Q: What is the target, and where does the binder sit?

A: The target is NusB, a bacterial transcription antitermination protein. The binder, a nanobody, is modelled against a mostly helical surface with both hydrophobic and charged side chains. All structures and binding effects here, however plausible, are predictions rather than measurements.

Q: The NusB sequence is: MRKVGIKSRRKARQLALEVAYRLDLLSEEVNSTCQDVLSREECDNMCREFLTVIITSLEQHIDKIDELIKDSLVNWDFDRLSYIERAIMRIAVAELLGAADVPYKVTLSEAVELAKTYSTPSAAAFINGILDNIVEKLGIKKE

The starting nanobody is: DVQLQASGGGSVQAGGSLRLSCVASQNVSSFAAVGWYRQVPGSQRERVALIVINRPIYAGSVEGRFTISRDNAKNSIYLQMNNLKPEDSAVYYCRAEKSREYWGQGTQVTVSS

The two are predicted to dock like this:
């Protein structure tokens, strides 16, 4: 379960990032974007289920998610974040809210890795600080 | 800063083909999104084709006729445009995003009847 689920969930996060990015950048409709993304990728049942958890949480909580990110910014305008940095933070917070069985440290580490891949090391450090603050605001137990 | 240089525009009769090129000053594989927008005077820029996190996506009006590709060794993004229509006439801009968005200067495509 742990070994098999790790790769599937990592893939699901990468797909969720693409979906969140396209919804924001291109103003696409969520169902058609998810269908497109899934039609072109090998995604097992666990990957599909976890992607659904993230995207459902993102849609259900988008206003709360954006408020949490905005409140954690220091001297930065939320609307001036890059699309990729905002998307990474959005899917990470969606996961924190929607996937309570995933340890928050895993969620944060995966978000940092996405930022290292698609943005910069300084953005990864910035995102880690924002998400750590959000974990605190959500009252998630640090164990 | 990232610099993008677009080229390959020109005039062609309807049904013809053109290939647009965009050379980036940095490795194109490091961008979250790269691709092409177009603009007709008096209108906003509209998406034509992008590669988003390694996935090509197309506007419905060009799907099946246009093909976007990326050559990481040459730091280039290409748009192969086939079966061109007068409605495709526009200035074509390449776009890339990483921590910021970057735009090329554009290249004019003109399709005559």
């Amino acid at each position: 379960m742990r070994k098999v689920g790790i790769k599937s969930r990592r893939k699901a996060r990468q797909l969720a990032l693409e979906v969140a990015y396209r919804l924001d950048l291109l103003s696409e409709e969520v169902n058609s974007t998810c269908q497109d993304v899934l039609s072109r990728e090998e995604c097992d049942n666990m990957c599909r289920e976890f992607l659904t958890v993230i995207i459902t949480s993102l849609e259900q909580h988008i206003d709360k998610i954006d408020e949490l990110i905005k409140d954690s910014l220091v001297n930065w305008d939320f609307d001036r974040l890059s699309y990729i940095e905002r998307a990474i933070m959005r899917i990470a917070v969606a996961e924190l809210l929607g996937a309570a069985d995933v340890p928050y440290k895993v969620t944060l580490s995966e978000a940092v890795e996405l930022a290292k891949t698609y943005s910069t090391p300084s953005a990864a450090a910035f995102i880690n600080g924002i998400l750590d603050n959000i974990v605190e605001k959500l009252g998630i137990k640090k164990e | 800063d990232v610099q993008l240089q677009a080229s390959g525009g020109g005039s062609v009769q309807a049904g013809g083909s053109l290939r647009l090129s965009c050379v980036a000053s940095q490795n194109v594989s490091s961008f979250a999104a790269v691709g092409w927008y177009r603009q007709v005077p008096g209108s906003q820029r509209e998406r034509v084709a992008l590669i988003v996190i390694n996935r090509p996506i197309y506007a419905g009006s060009v799907e099946g006729r246009f093909t976007i590709s990326r050559d990481n060794a040459k730091n280039s993004i290409y748009l192969q445009m086939n079966n061109l229509k007068p409605e495709d006439s526009a200035v074509y801009y390449c776009r890339a995003e990483k921590s910021r968005e970057y735009w090329g200067q554009g290249t004019q495509v003109t399709v005559s009847s």

Numbering runs sequentially along each chain, without an antibody scheme. The first round changes P to K at position 56, in the nanobody's CDR2 loop. What happens?

A: It is predicted to impair binding. Either residue makes a backbone hydrogen bond to target R40, so the contacts don't explain the loss. Proline's rigidity may help shape the loop. The starting design remains the running best.

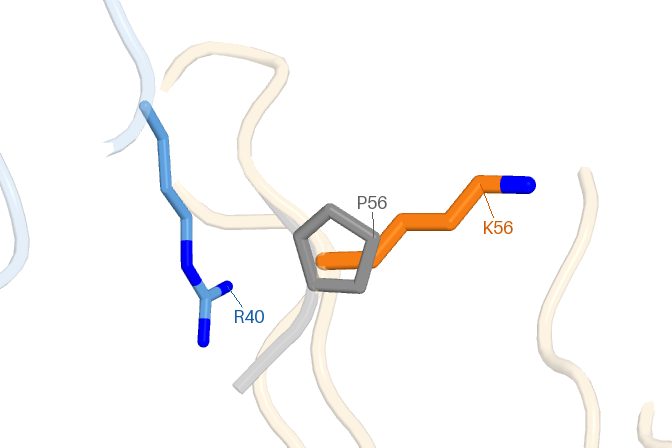
P to K at position 56 beside target R40, with the old side chain gray, the new one orange and the target blue. The close-ups each come from a single predicted structure, whose polar contacts are dashed; the description keeps to bonds found in a majority of the models.

Q: What about A to E at position 33, in CDR1, with S to K at position 99, in CDR3?

A: That gives a large predicted loss, and both are dropped. Binder A33 rests against target Y21, while binder S99 grazes target S82, E85 and S119. The variant cannot be placed reliably, so its contacts are unknown. A charged glutamate may fit badly where a methyl group meets an aromatic ring, but this round cannot separate the changes.

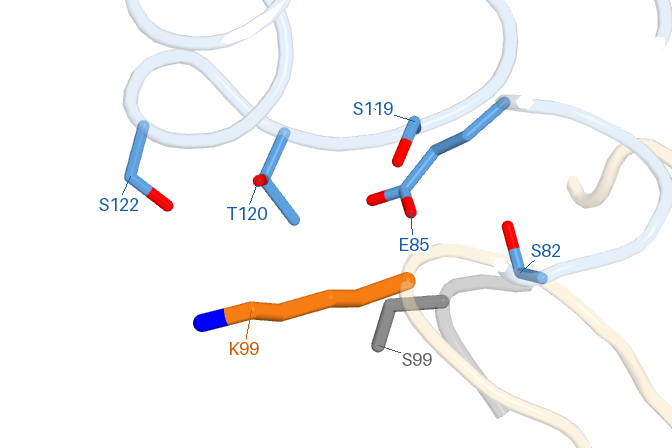
S to K at position 99, with target S82, E85, S119, T120 and S122.

Q: And S to K at position 99 alone?

A: It is a poorer predicted binder, so serine stays. The lysine forms a salt bridge with target E85, which perhaps fails to repay the cost of ordering it and stripping away water. The milder loss suggests that glutamate at binder position 33 adds harm in the previous round.

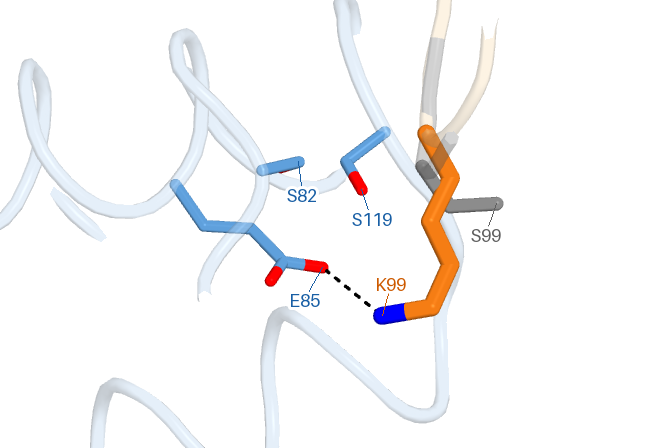
S to K at position 99, with target S82, E85 and S119.

Q: How does L to F at position 50, in CDR2, fare?

A: It brings a predicted loss and is set aside. Leucine only brushes target L25 and L26, whereas phenylalanine lies against L26, and binder R47 gains a hydrogen bond to the backbone of target L25. These added contacts don't explain the result, though the ring may be awkward to accommodate.

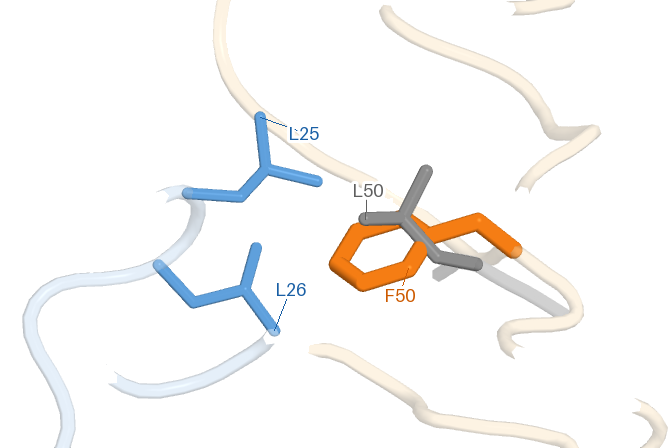
L to F at position 50, with target L25 and L26.

Q: What does I to M at position 53, also in CDR2, do?

A: It is predicted to improve binding and joins the running best. Methionine keeps isoleucine's contacts with target L17, E18 and Y118 and also reaches target Y21. Its flexible, unbranched chain probably follows this largely hydrophobic surface more closely.

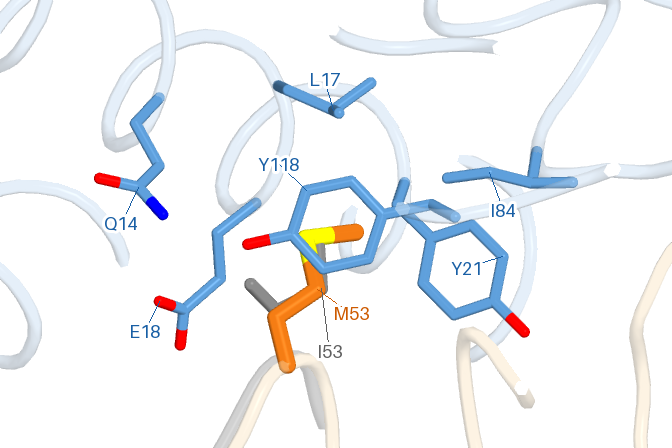
I to M at position 53, with target L17, E18, Y21 and Y118.

Q: And M to K at position 53?

A: The predicted loss is large, so methionine stays. No dependable bound arrangement emerges for the variant. Although target E18 is nearby, lysine would probably bury a charge among target L17, Y21 and Y118, where methionine offers a nonpolar surface.

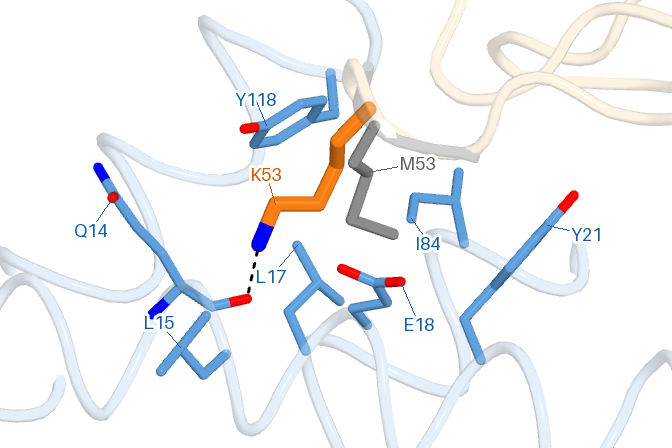
M to K at position 53, with target L17, E18, Y21 and Y118.

Q: Suppose CDR2 takes V to I at position 52 together with M to W at position 53?

A: That makes a poorer predicted binder, and neither is kept. Isoleucine adds target L26 to valine's contacts with target Y21 and R22. Tryptophan retains methionine's partners, reaches target I84 and hydrogen-bonds to target Y118. However, binder L50 loses the contact it has with target L26 in the running best. The combined bulk may disturb the fit, but neither change can be singled out.

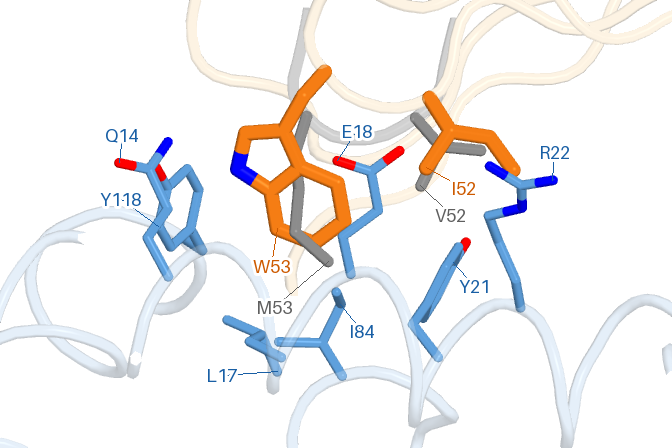
V to I at position 52 and M to W at position 53, with target L17, Y21, R22, I84 and Y118.

Q: What comes of R to V at position 55, in the same loop?

A: Binding is predicted to suffer, so arginine stays. It forms salt bridges with target E18 and E41, despite lying near the positive target residues R22 and R40. Valine keeps only the contact with R40, and binder L50 again parts from target L26. Losing the salt bridges seems to outweigh any relief from repulsion.

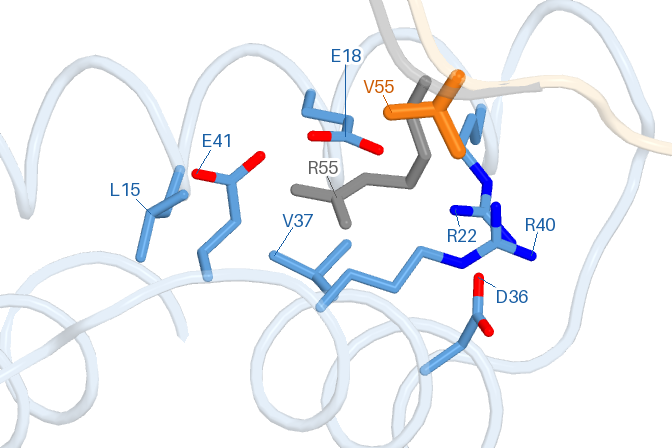
R to V at position 55, with target E18, R22, R40 and E41.

Q: And E to I at position 97, in CDR3?

A: It is predicted to impair binding severely and is discarded. Glutamate lies against target Y21 and Y83, hydrogen-bonding to Y21 and to the backbone of Y83. Isoleucine's side chain cannot make such bonds and meets target L25 instead. Binder R47 gains a salt bridge with target E28 but approaches positive target R22, while binder A32, R55 and P56 each lose a contact. This suggests that glutamate helps position the whole nanobody.

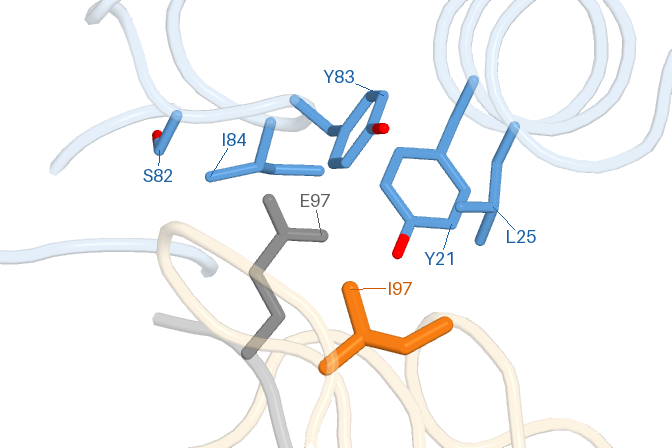
E to I at position 97, with target Y21, L25 and Y83.

Q: How about L to W at position 50?

A: The result is a large predicted loss, leaving the running best as it is. Tryptophan contacts target L25 as well as leucine's partner, target L26. With phenylalanine also unfavorable, bigger rings appear increasingly hard to fit here, even as they touch more of the target.

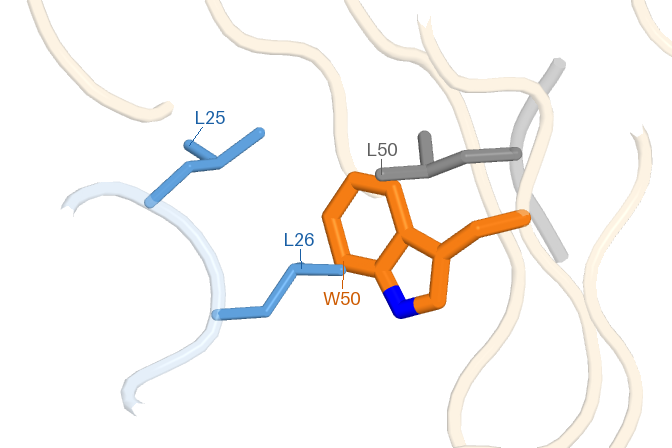
L to W at position 50, with target L25 and L26.

Q: What follows from P to Y at position 56?

A: The variant is a far poorer predicted binder, so proline stays. The backbone hydrogen bond to target R40 disappears, and tyrosine only skims that residue. Trading proline's constraint for a bulky ring may shift the loop.

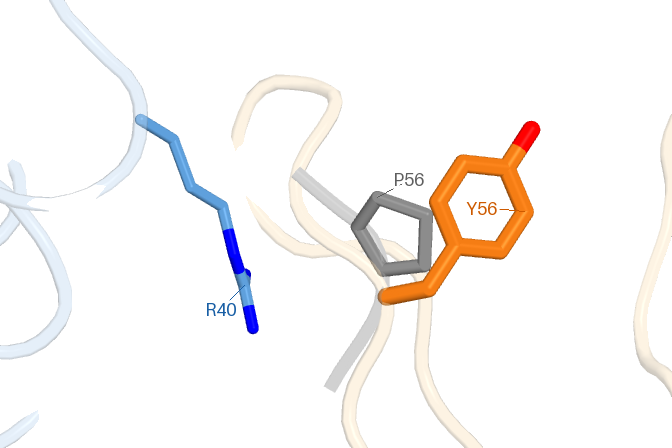
P to Y at position 56, with target R40.

Q: The next round pairs L to P at position 50 with R to K at position 55. How does it do?

A: It yields a predicted gain, and both enter the running best. Proline maintains contact with target L26. Lysine keeps the salt bridges with target E18 and E41, without arginine's close approach to the charges of target R22 and R40. Elsewhere, binder A32 reaches target Y118, binder I57 meets target L26, and binder R47 forms a salt bridge with target E28. Less repulsion and a reseated loop are both plausible, but neither change is tested alone.

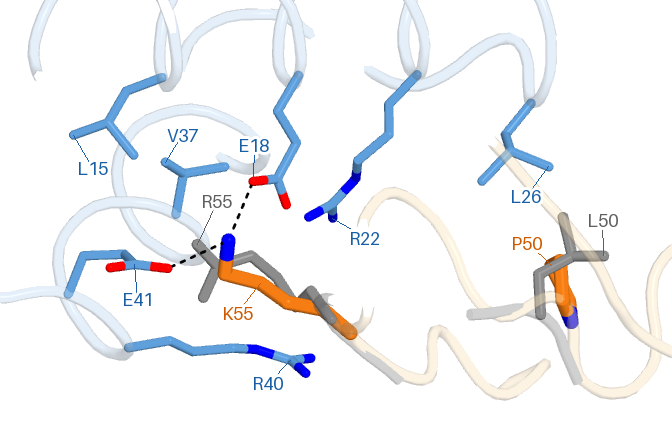
L to P at position 50 and R to K at position 55, with target E18, R22, L26, R40 and E41.

Q: What about P to A at position 56 with R to E at position 100, in CDR3?

A: Together they are predicted to impair binding, and both are dropped. Alanine preserves the backbone hydrogen bond to target R40. Binder R100 grazes target S82, while glutamate finds no lasting partner. Losing proline would fit the earlier rounds as a cause, but the charge reversal may also matter.

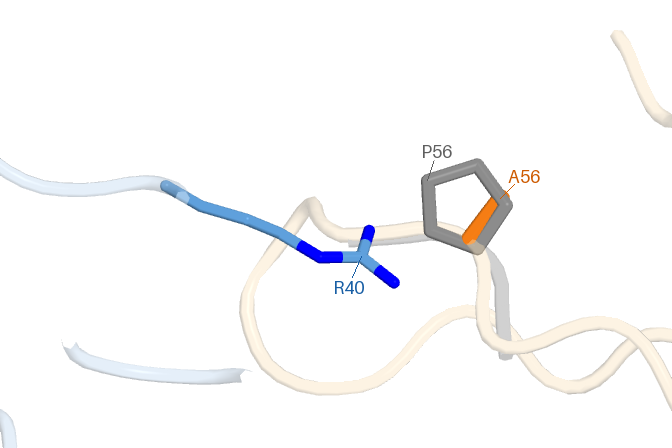
P to A at position 56, with target R40.

Q: And S to T at position 30, in CDR1?

A: Predicted binding is essentially unchanged, and serine stays. It lightly touches target T117 and Y118, and threonine brushes only T117. An extra methyl group at this edge seems to matter little.

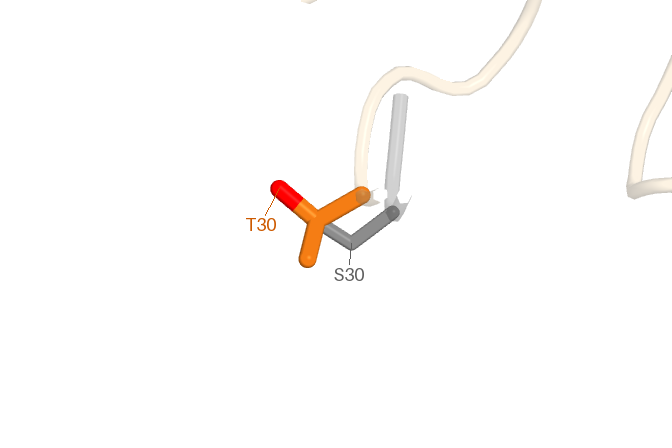
S to T at position 30, with no target residue close enough to draw.

Q: What does A to H at position 32, in that loop, do?

A: It makes a better predicted binder, which becomes the running best. Histidine keeps alanine's contacts with target I84 and Y118, adds target Y21 and hydrogen-bonds to the backbone of Y118. A polar ring probably suits this spot by filling space while satisfying a backbone group. That apparently outweighs losses elsewhere, including the hydrogen bond between binder E97 and the backbone of target Y83.

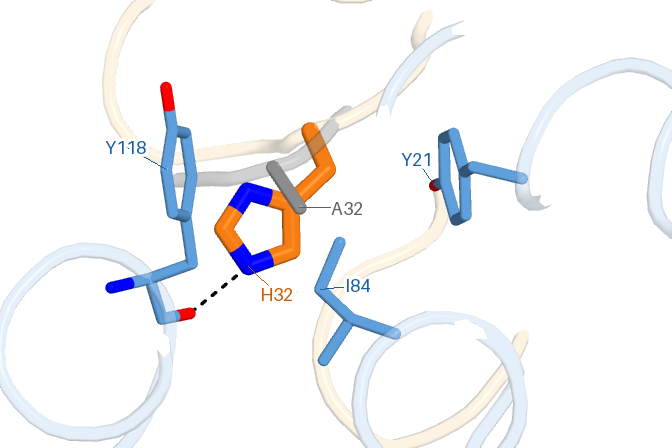
A to H at position 32, with target Y21, I84 and Y118.

Q: And R to K at position 95, in CDR3?

A: The predicted effect is about neutral, so arginine stays. It rests against target L25 and hydrogen-bonds to its backbone, whereas lysine scarcely reaches it. New contacts may compensate: binder R47, V52 and E101 meet target L26, L25 and Y83, respectively.

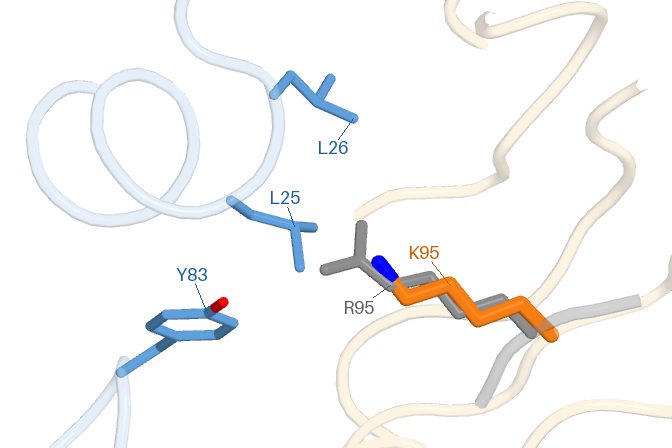
R to K at position 95, with target L25, L26 and Y83.

Q: Which design is best overall?

A: It carries A to H at position 32, L to P at position 50, I to M at position 53 and R to K at position 55. It is a far better predicted binder than the start, with a confidently modelled interface.

Its sequence is: DVQLQASGGGSVQAGGSLRLSCVASQNVSSFHAVGWYRQVPGSQRERVAPIVMNKPIYAGSVEGRFTISRDNAKNSIYLQMNNLKPEDSAVYYCRAEKSREYWGQGTQVTVSS

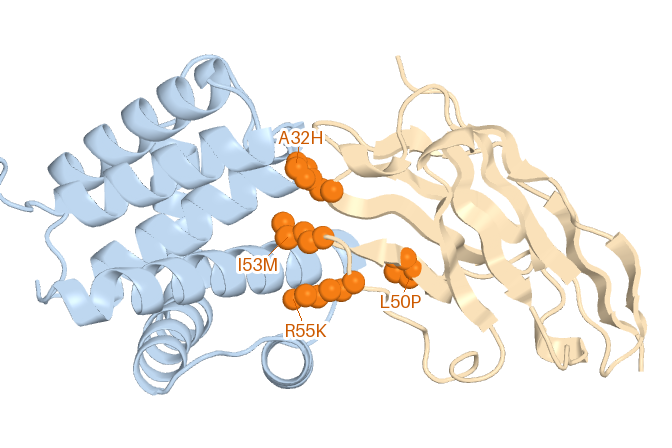
The final complex, with the target pale blue, the binder pale orange and the side chains that differ from the start as orange spheres.

Q: So what does NusB want from a binder?

A: The predictions favor a close fit around target Y21 and Y118, with a flexible hydrophobic chain at binder position 53, a hydrogen-bonding ring at 32, a hydrogen-bond acceptor such as glutamate at 97 and probably a small residue at 33. They also favor a positive charge at binder position 55 that reaches target E18 and E41 while avoiding the nearby arginines, proline at 56, and a compact residue at 50 against target L26.

They disfavor aromatic rings at binder positions 50 and 56, lysine at 53 or 99, and nonpolar replacements at 55 or 97. Extra contact, even a new salt bridge, does not by itself ensure a predicted gain.